A nanobody against ferrous iron transport protein A

The surface covered by this nanobody, on ferrous iron transport protein A from Methanocalculus, combined two short helices with neighbouring loops and strands, placing exposed leucine and methionine beside basic side chains. All structures and binding effects here are model predictions, and experiments might show something different.

Target sequence: MASCPLSLLSAGTTGKITGVHAGEGLRRRLYALGLIPEATVTVVTRDRGSIIVSVCGCRYALSRGMAMKVIIAPEVAAR

Starting nanobody: EVQLVESGGGLVQAGGSLRLSCVASGITISGNILAWYRQPPGNERDWVATIVDDVTVYADSVKGRFTVSRDNAKNTLYLQMNSLEPEDTATYYCWDRDRRIWGQGTLVTVSS

Predicted starting complex, target first:
Amino acid sequence: MASCPLSLLSAGTTGKITGVHAGEGLRRRLYALGLIPEATVTVVTRDRGSIIVSVCGCRYALSRGMAMKVIIAPEVAAR
Amino acid sequence: EVQLVESGGGLVQAGGSLRLSCVASGITISGNILAWYRQPPGNERDWVATIVDDVTVYADSVKGRFTVSRDNAKNTLYLQMNSLEPEDTATYYCWDRDRRIWGQGTLVTVSS
């Protein structure tokens, strides 16, 4: 199962967080949103400057730099 | 027409180094999310490294050995690969995430 930064995923992709490669301050903020290892996250939509994700039923906007720090193992999507 | 073209692949002995280039034409890559992927023989394409602006992130398997960089003046993405291992054998692809464009790939073979 390949992993990659959240910032690379297409809208509609769901995956599990395998790690958060951020410094203590940013990691704490991401964790407070529920973006923690083993959590399931879905990319809802994206534009050039930000990525909207859904975690635990809530949506959050992440900058692309923040999304680069969240590493995801994408689940196999039904086609 | 917009395209990405990789080069620099080849045969190298374990412990050696290679520098891959990915030249973009028809678009400017500065400010885009750019990535290197690799596809080992008989396997799926795996993420290797990503760069946007000055932020870089690496897969655990290559961290400390590979360095991604870009030269905006030459519109080129680079991957410096050091301390190569047979497990690094793959076709390497560059990807512009924002434009959704893949390169054609360059083969890297690492022999023992």
């Amino acid at each position: 199962m390949a992993s990659c930064p959240l910032s690379l995923l297409s809208a509609g992709t769901t995956g599990k967080i395998t790690g958060v490669h951020a410094g203590e301050g940013l990691r704490r903020r991401l964790y407070a949103l529920g973006l923690i290892p083993e959590a399931t996250v879905t990319v809802v939509t994206r534009d050039r400057g930000s990525i909207i994700v859904s975690v635990c039923g809530c949506r959050y906007a992440l900058s692309r730099g923040m999304a680069m720090k969240v590493i995801i193992a994408p689940e196999v999507a039904a086609r | 027409e917009v395209q990405l073209v990789e080069s620099g692949g080849g045969l190298v002995q374990a412990g050696g180094s290679l520098r891959l280039s990915c030249v973009a034409s028809g678009i400017t890559i500065s400010g885009n999310i750019l990535a290197w992927y690799r596809q080992p023989p008989g396997n799926e394409r795996d993420w290797v490294a990503t760069i946007v602006d000055d932020v870089t992130v690496y897969a655990d398997s290559v961290k400390g050995r590979f360095t991604v960089s870009r030269d905006n003046a030459k519109n080129t993405l680079y991957l410096q690969m050091n301390s190569l291992e047979p497990e690094d054998t793959a076709t390497y692809y560059c990807w512009d995430r924002d434009r959704r464009i893949w390169g054609q790939g360059t083969l890297v073979t690492v022999s023992s």

Numbering runs sequentially along each chain, without an antibody scheme. Initially, the binder's A35, Y37, W47, T50 and W95 surrounded target L8, CDR2 covered target M68, and the binder's D53 and D98 paired with target arginines. Each variant was built from and compared with the reference, the best design up to that point. Replacements are always in the binder.

The first variant combined G31Q, T50M and D53Q. The backbone of G31 had hydrogen-bonded to target R64, T50 had touched target L8 and M68, and D53 had formed a salt bridge with R64. Predicted affinity sank far below the reference. No reliable pose emerged, so crowding and lost charge pairing remained only possible explanations.

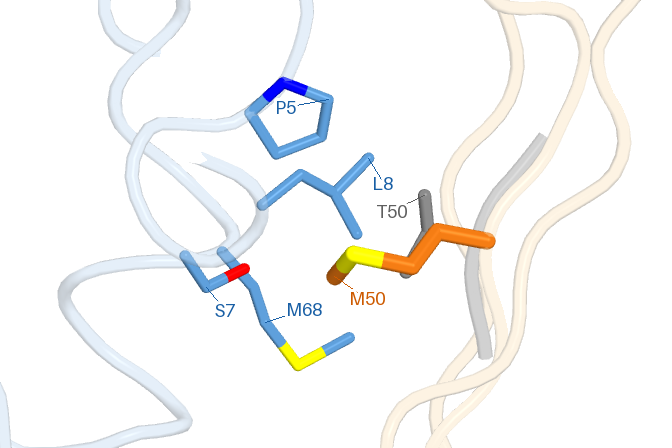
T50M near target P5, S7, L8 and M68, with the old side chain gray, the new one orange and target residues blue. Here and below, any dashes link polar atoms that lie close in one sampled model; the discussion ignores those that don't recur across predictions.

V55E replaced a CDR2 valine that rested against target M68. The predicted outcome for engagement was an improvement. Glutamate kept that contact and added a salt bridge to target K69, suggesting that its carbon stem could serve the methionine while its charged tip reached the lysine. This became the reference.

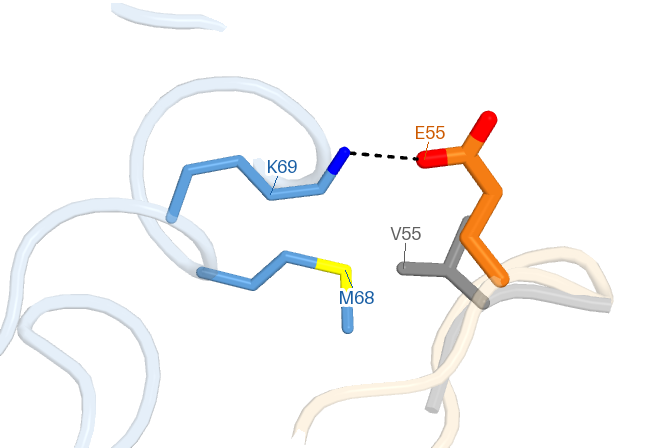
V55E with target M68 and K69.

V52D, E55W and V57Q changed three residues lying against target M68, with V52 also touching target R64 and E55 pairing with target K69. Together they weakened modelled binding. D52 paired with R64, W55 lay on target G65 and M68, and Q57 reached target P5, I71 and the M68 backbone. These gains apparently did not repay the loss of the K69 bridge and of the contacts that binder I33 and D98 had made with R64.

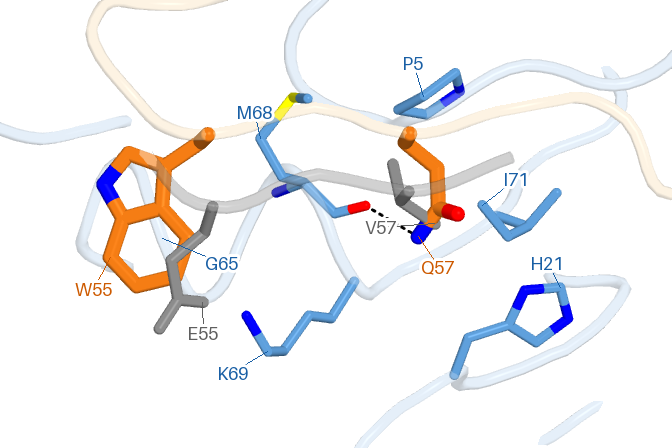
V57Q and E55W near target P5, G65, M68, K69 and I71.

D53G removed the CDR2 carboxylate paired with target R64. The variant's predicted affinity fell below the reference. Glycine made no lasting contact, so the missing bridge was a likely cause, although a looser loop could have contributed.

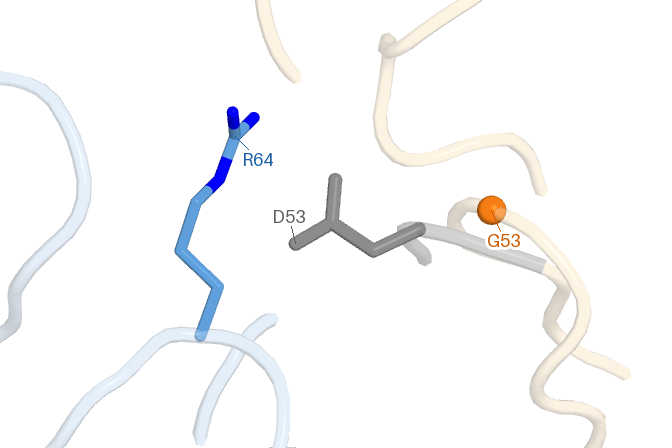
D53G beside target R64.

N32T and R97E came next. N32 had no stable contact in this reference, whereas R97, in CDR3, lay against target L8 and R46 and hydrogen-bonded to the target backbone at L8 and L9. The computed outcome was a large loss, with no dependable pose. Reversing the charge near R46 might look attractive, but glutamate could not donate arginine's hydrogen bonds. Neither replacement was isolated.

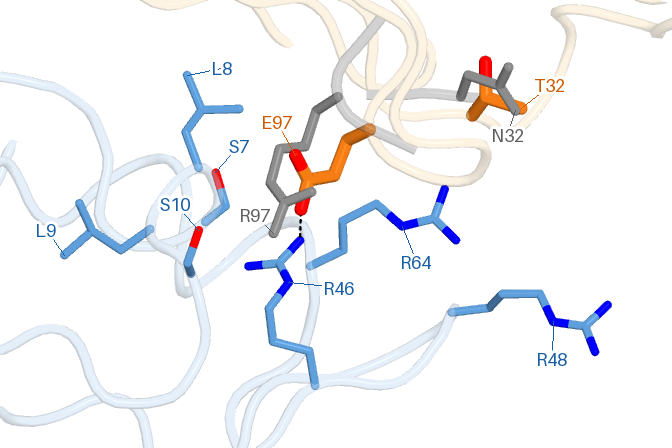
R97E and N32T near target L8, L9, R46 and R48.

V52W, Y58Q and W95N altered a valine against target R64 and M68, a tyrosine grazing target H21, and a tryptophan on target L8. They left predicted binding about as it was, and the reference stayed. W52 kept the valine's partners and added target G65, while Q58 and N95 made no steady contact, and binder Y37 and W47 let go of target L8 and S3, respectively. Extra packing at 52 may have offset those losses.

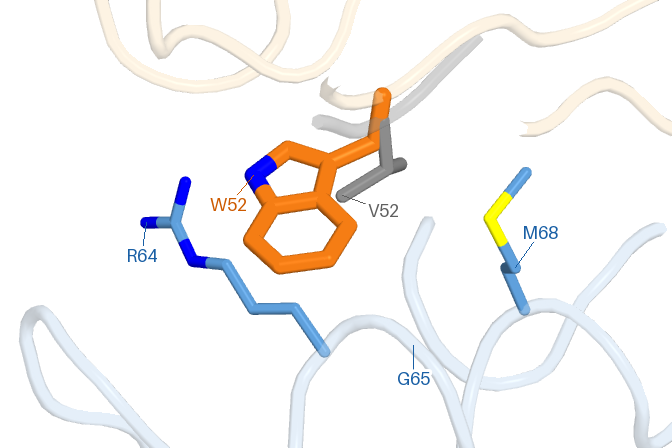
V52W with target R64, G65 and M68.

N32D and I33N changed adjacent CDR1 residues, the first without a steady partner and the second touching target R64. Predicted affinity rose above the reference, and both were carried forward. D32 formed a salt bridge with target R48, N33 hydrogen-bonded to the backbone of target S7, and the binder's G31 backbone also reached R48. This polar network seemingly outweighed the loss of the isoleucine's packing and of the bond from binder R97 to target L9.

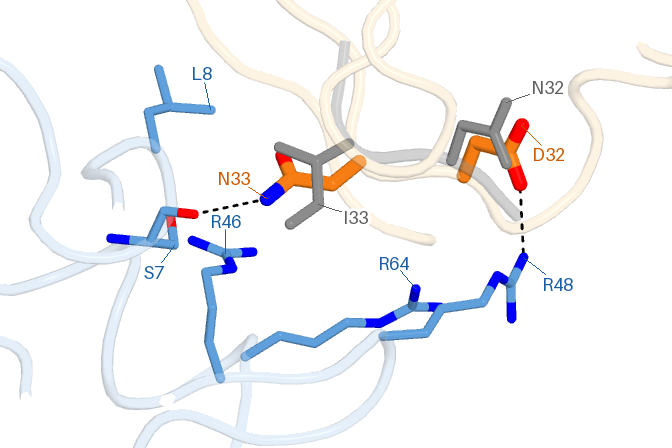
I33N and N32D near target S7, R48 and R64.

D98E lengthened a CDR3 acid that bridged target R48 and R64. The modelled outcome was essentially no change, and it was not kept. Glutamate still paired with R64 and leaned on R48, but the R48 bridge disappeared, as did the contacts of binder G31 with R48 and binder W47 with target L8. Evidently either acid could be accommodated.

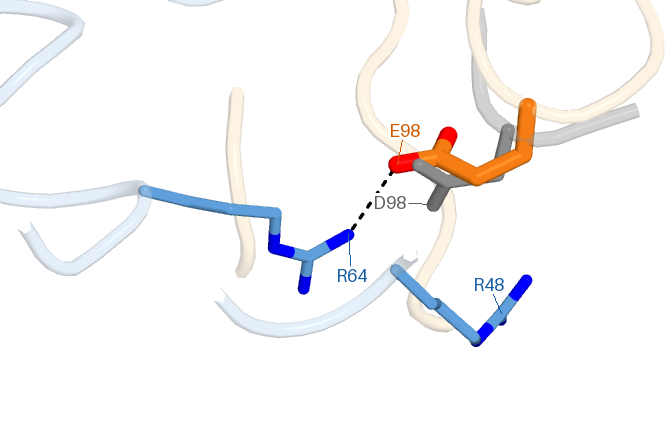
D98E with target R48 and R64.

N33I put isoleucine back in place of the asparagine bonded to the target S7 backbone. It weakened predicted binding. Packing on target R64 returned, along with the bond from binder R97 to target L9, but apparently neither made up for the S7 bond. With D32 present, asparagine therefore made a contribution of its own.

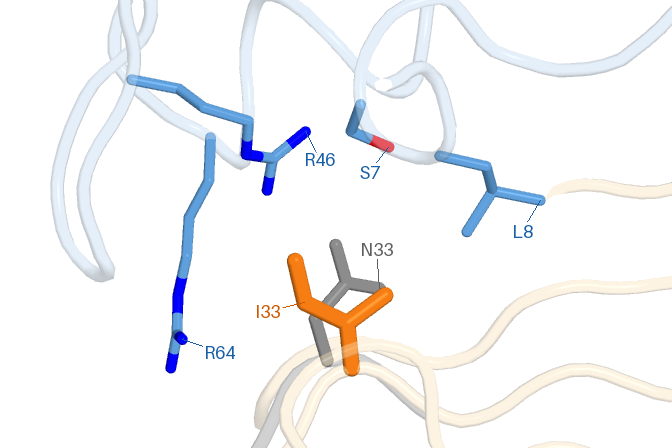
N33I near target S7, L8, R46 and R64.

G31L, D53Y and E55Y introduced bulk where the G31 backbone bonded to target R48 and R64, D53 paired with R64, and E55 met target M68 and K69. Computed affinity dropped far below the reference, and no trustworthy pose was found. Stripping two acids from a basic surface was a plausible cause, as was crowding at the glycine.

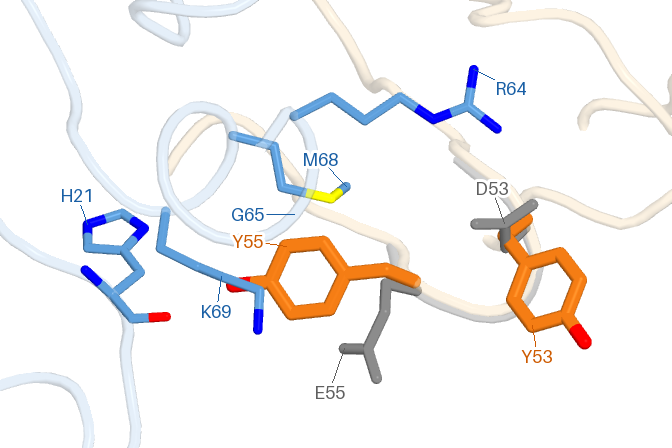
E55Y and D53Y, laid onto the earlier design's pose, near target R64, M68 and K69.

D53S substituted a small hydroxyl for the acid facing target R64. The predicted outcome was a loss. Serine found no steady partner, and although binder R97 regained target L9, binder G31 and W47 lost target R48 and I71, respectively. Since glycine had also fared worse, the missing charge seemed a better explanation than flexibility alone.

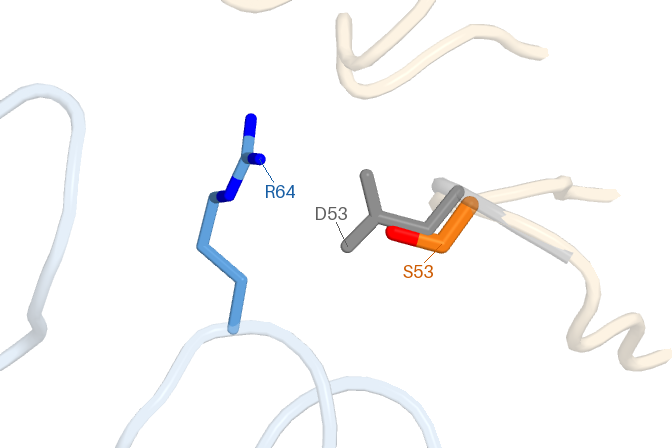
D53S beside target R64.

V52L and E55W enlarged the valine on target R64 and M68 and the glutamate on M68 and K69. They greatly weakened modelled binding, leaving no credible pose. Both variants containing W55 had now lost ground, consistent with a role for the K69 bridge, though neither tested it alone.

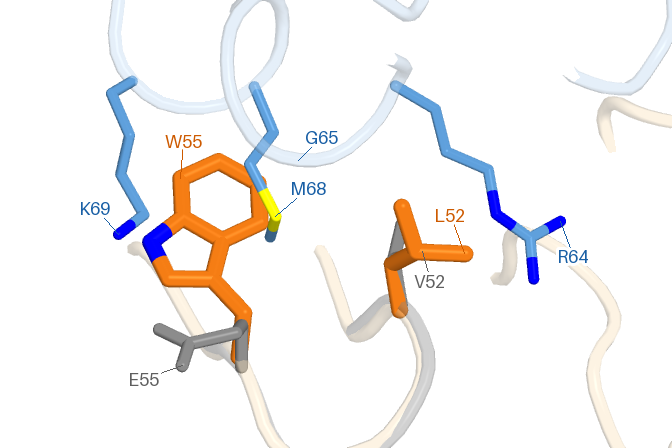
E55W and V52L, laid onto the earlier design's pose, near target R64, G65, M68 and K69.

D32N and R97K were chemically conservative replacements of the acid paired with target R48 and the arginine against target L8 and R46. Predicted affinity fell far below the reference. N32 merely brushed target R64, while K97 kept L8 and the nearby like charge but no longer packed on R46. Binder G31 and D98 also lost bonds to R48, and D53 its bridge to R64, suggesting that the polar network was interdependent.

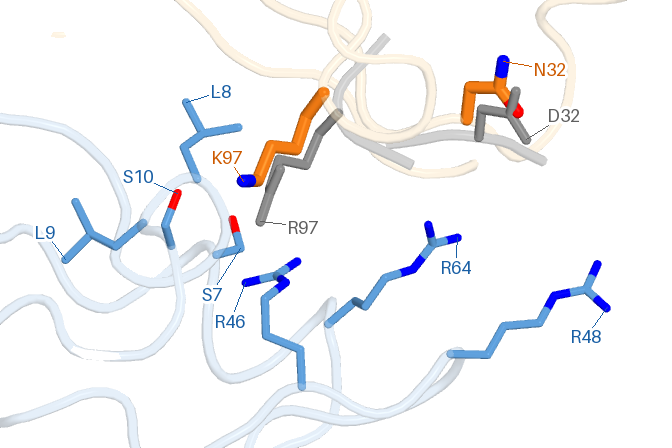
R97K and D32N near target L8, R46, R48 and R64.

V52S, R97E and D98E changed the valine on target R64 and M68, the arginine on target L8 and R46, and the acid bridging target R48 and R64. The computed outcome was a large loss. E97 did form a salt bridge with R46, but S52 touched only M68 and E98 bridged only R64. Because D98E alone had been neutral, suspicion fell on the other two.

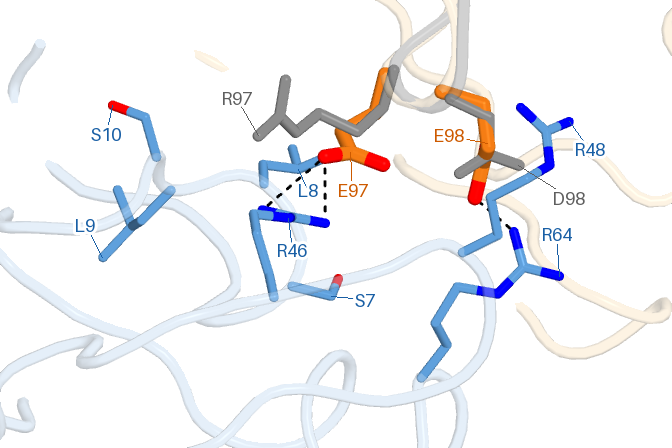
R97E and D98E near target L8, R46, R48 and R64.

S30E, V52L and D98E replaced a serine skimming target R48, the valine on target R64 and M68, and the acid between R48 and R64. They strengthened predicted binding and gave a new reference. L52 retained both partners, E98 packed on both arginines while bridging R64, and binder N33 shifted its hydrogen bond from the backbone of target S7 to its side chain. E30 had no steady contact, and binder D53 and G31 lost their bonds to R64 and R48, respectively. Better packing around R64 or added negative charge may have helped, but the credit could not be divided.

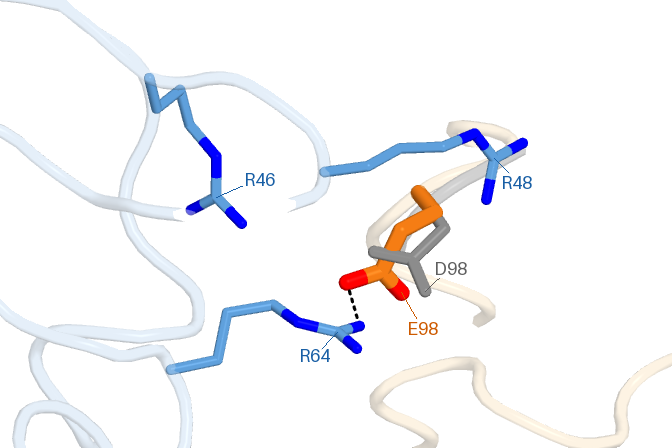
D98E with target R46, R48 and R64.

V57D and R100E changed a valine on target M68 and an arginine with no steady contact. Predicted affinity climbed above the reference, and both were retained. D57 lay against target H21 and hydrogen-bonded to it, binder T50 picked up M68, and binder E98 gained a bridge to target R46. E100 found no partner, though its charge reversal may have suited this basic surface from a distance.

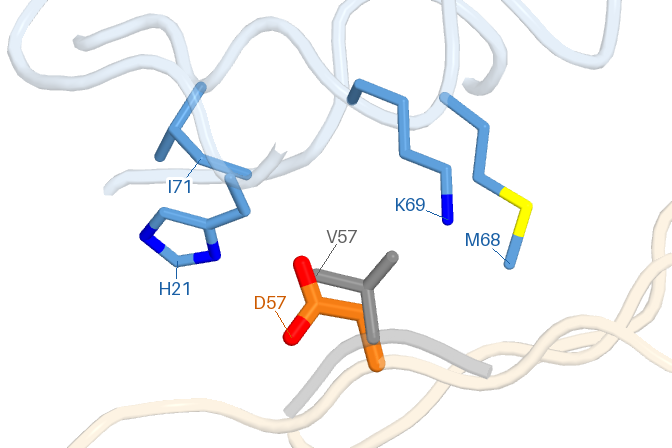
V57D near target H21, M68, K69 and I71.

L52S shrank the leucine lying on target R64 and M68. The modelled outcome was a large loss. Serine hydrogen-bonded to R64 and binder D53 regained its bridge, but binder T50 lost M68 and binder E98 no longer packed on R64. Nonpolar bulk here appeared to matter more than extra polar bonds.

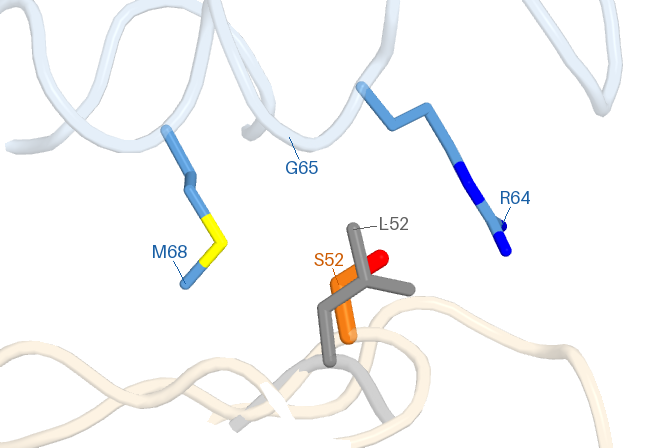
L52S with target R64, G65 and M68.

The best design was thus the one completed by V57D and R100E, which also carried S30E, N32D, I33N, V52L, V55E and D98E. It had a confidently modelled interface and was predicted to bind far better than the start.

Final nanobody: EVQLVESGGGLVQAGGSLRLSCVASGITIEGDNLAWYRQPPGNERDWVATILDDETDYADSVKGRFTVSRDNAKNTLYLQMNSLEPEDTATYYCWDREREIWGQGTLVTVSS

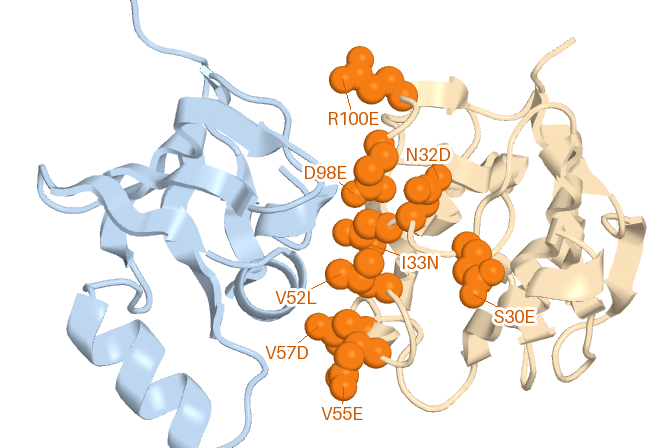
The whole final complex, with the target pale blue, the binder pale orange and side chains that differ from the start as orange spheres.

The predictions favored a nonpolar centre with an acidic rim. Binder A35, Y37 and W47 covered target L8, while position 52 needed a hydrophobic side chain such as leucine against target R64 and M68. Around these, the preferred binder residues were aspartate at 32 for target R48, asparagine at 33 for S7, glutamate at 55 for K69, an acid at 98 for R64 and R46, and, less certainly, aspartate at 57 for H21. Aspartate at 53 outperformed glycine and serine, although its bridge was absent from the final model. Binder R97, bonded to target L8, L9 and S10, was the exception to the acidic trend, since every variant replacing it fared far worse, always alongside other changes. The predictions also argued against small polar residues at 52 and, from combined replacements only, against aromatics at 55 and bulk at 31.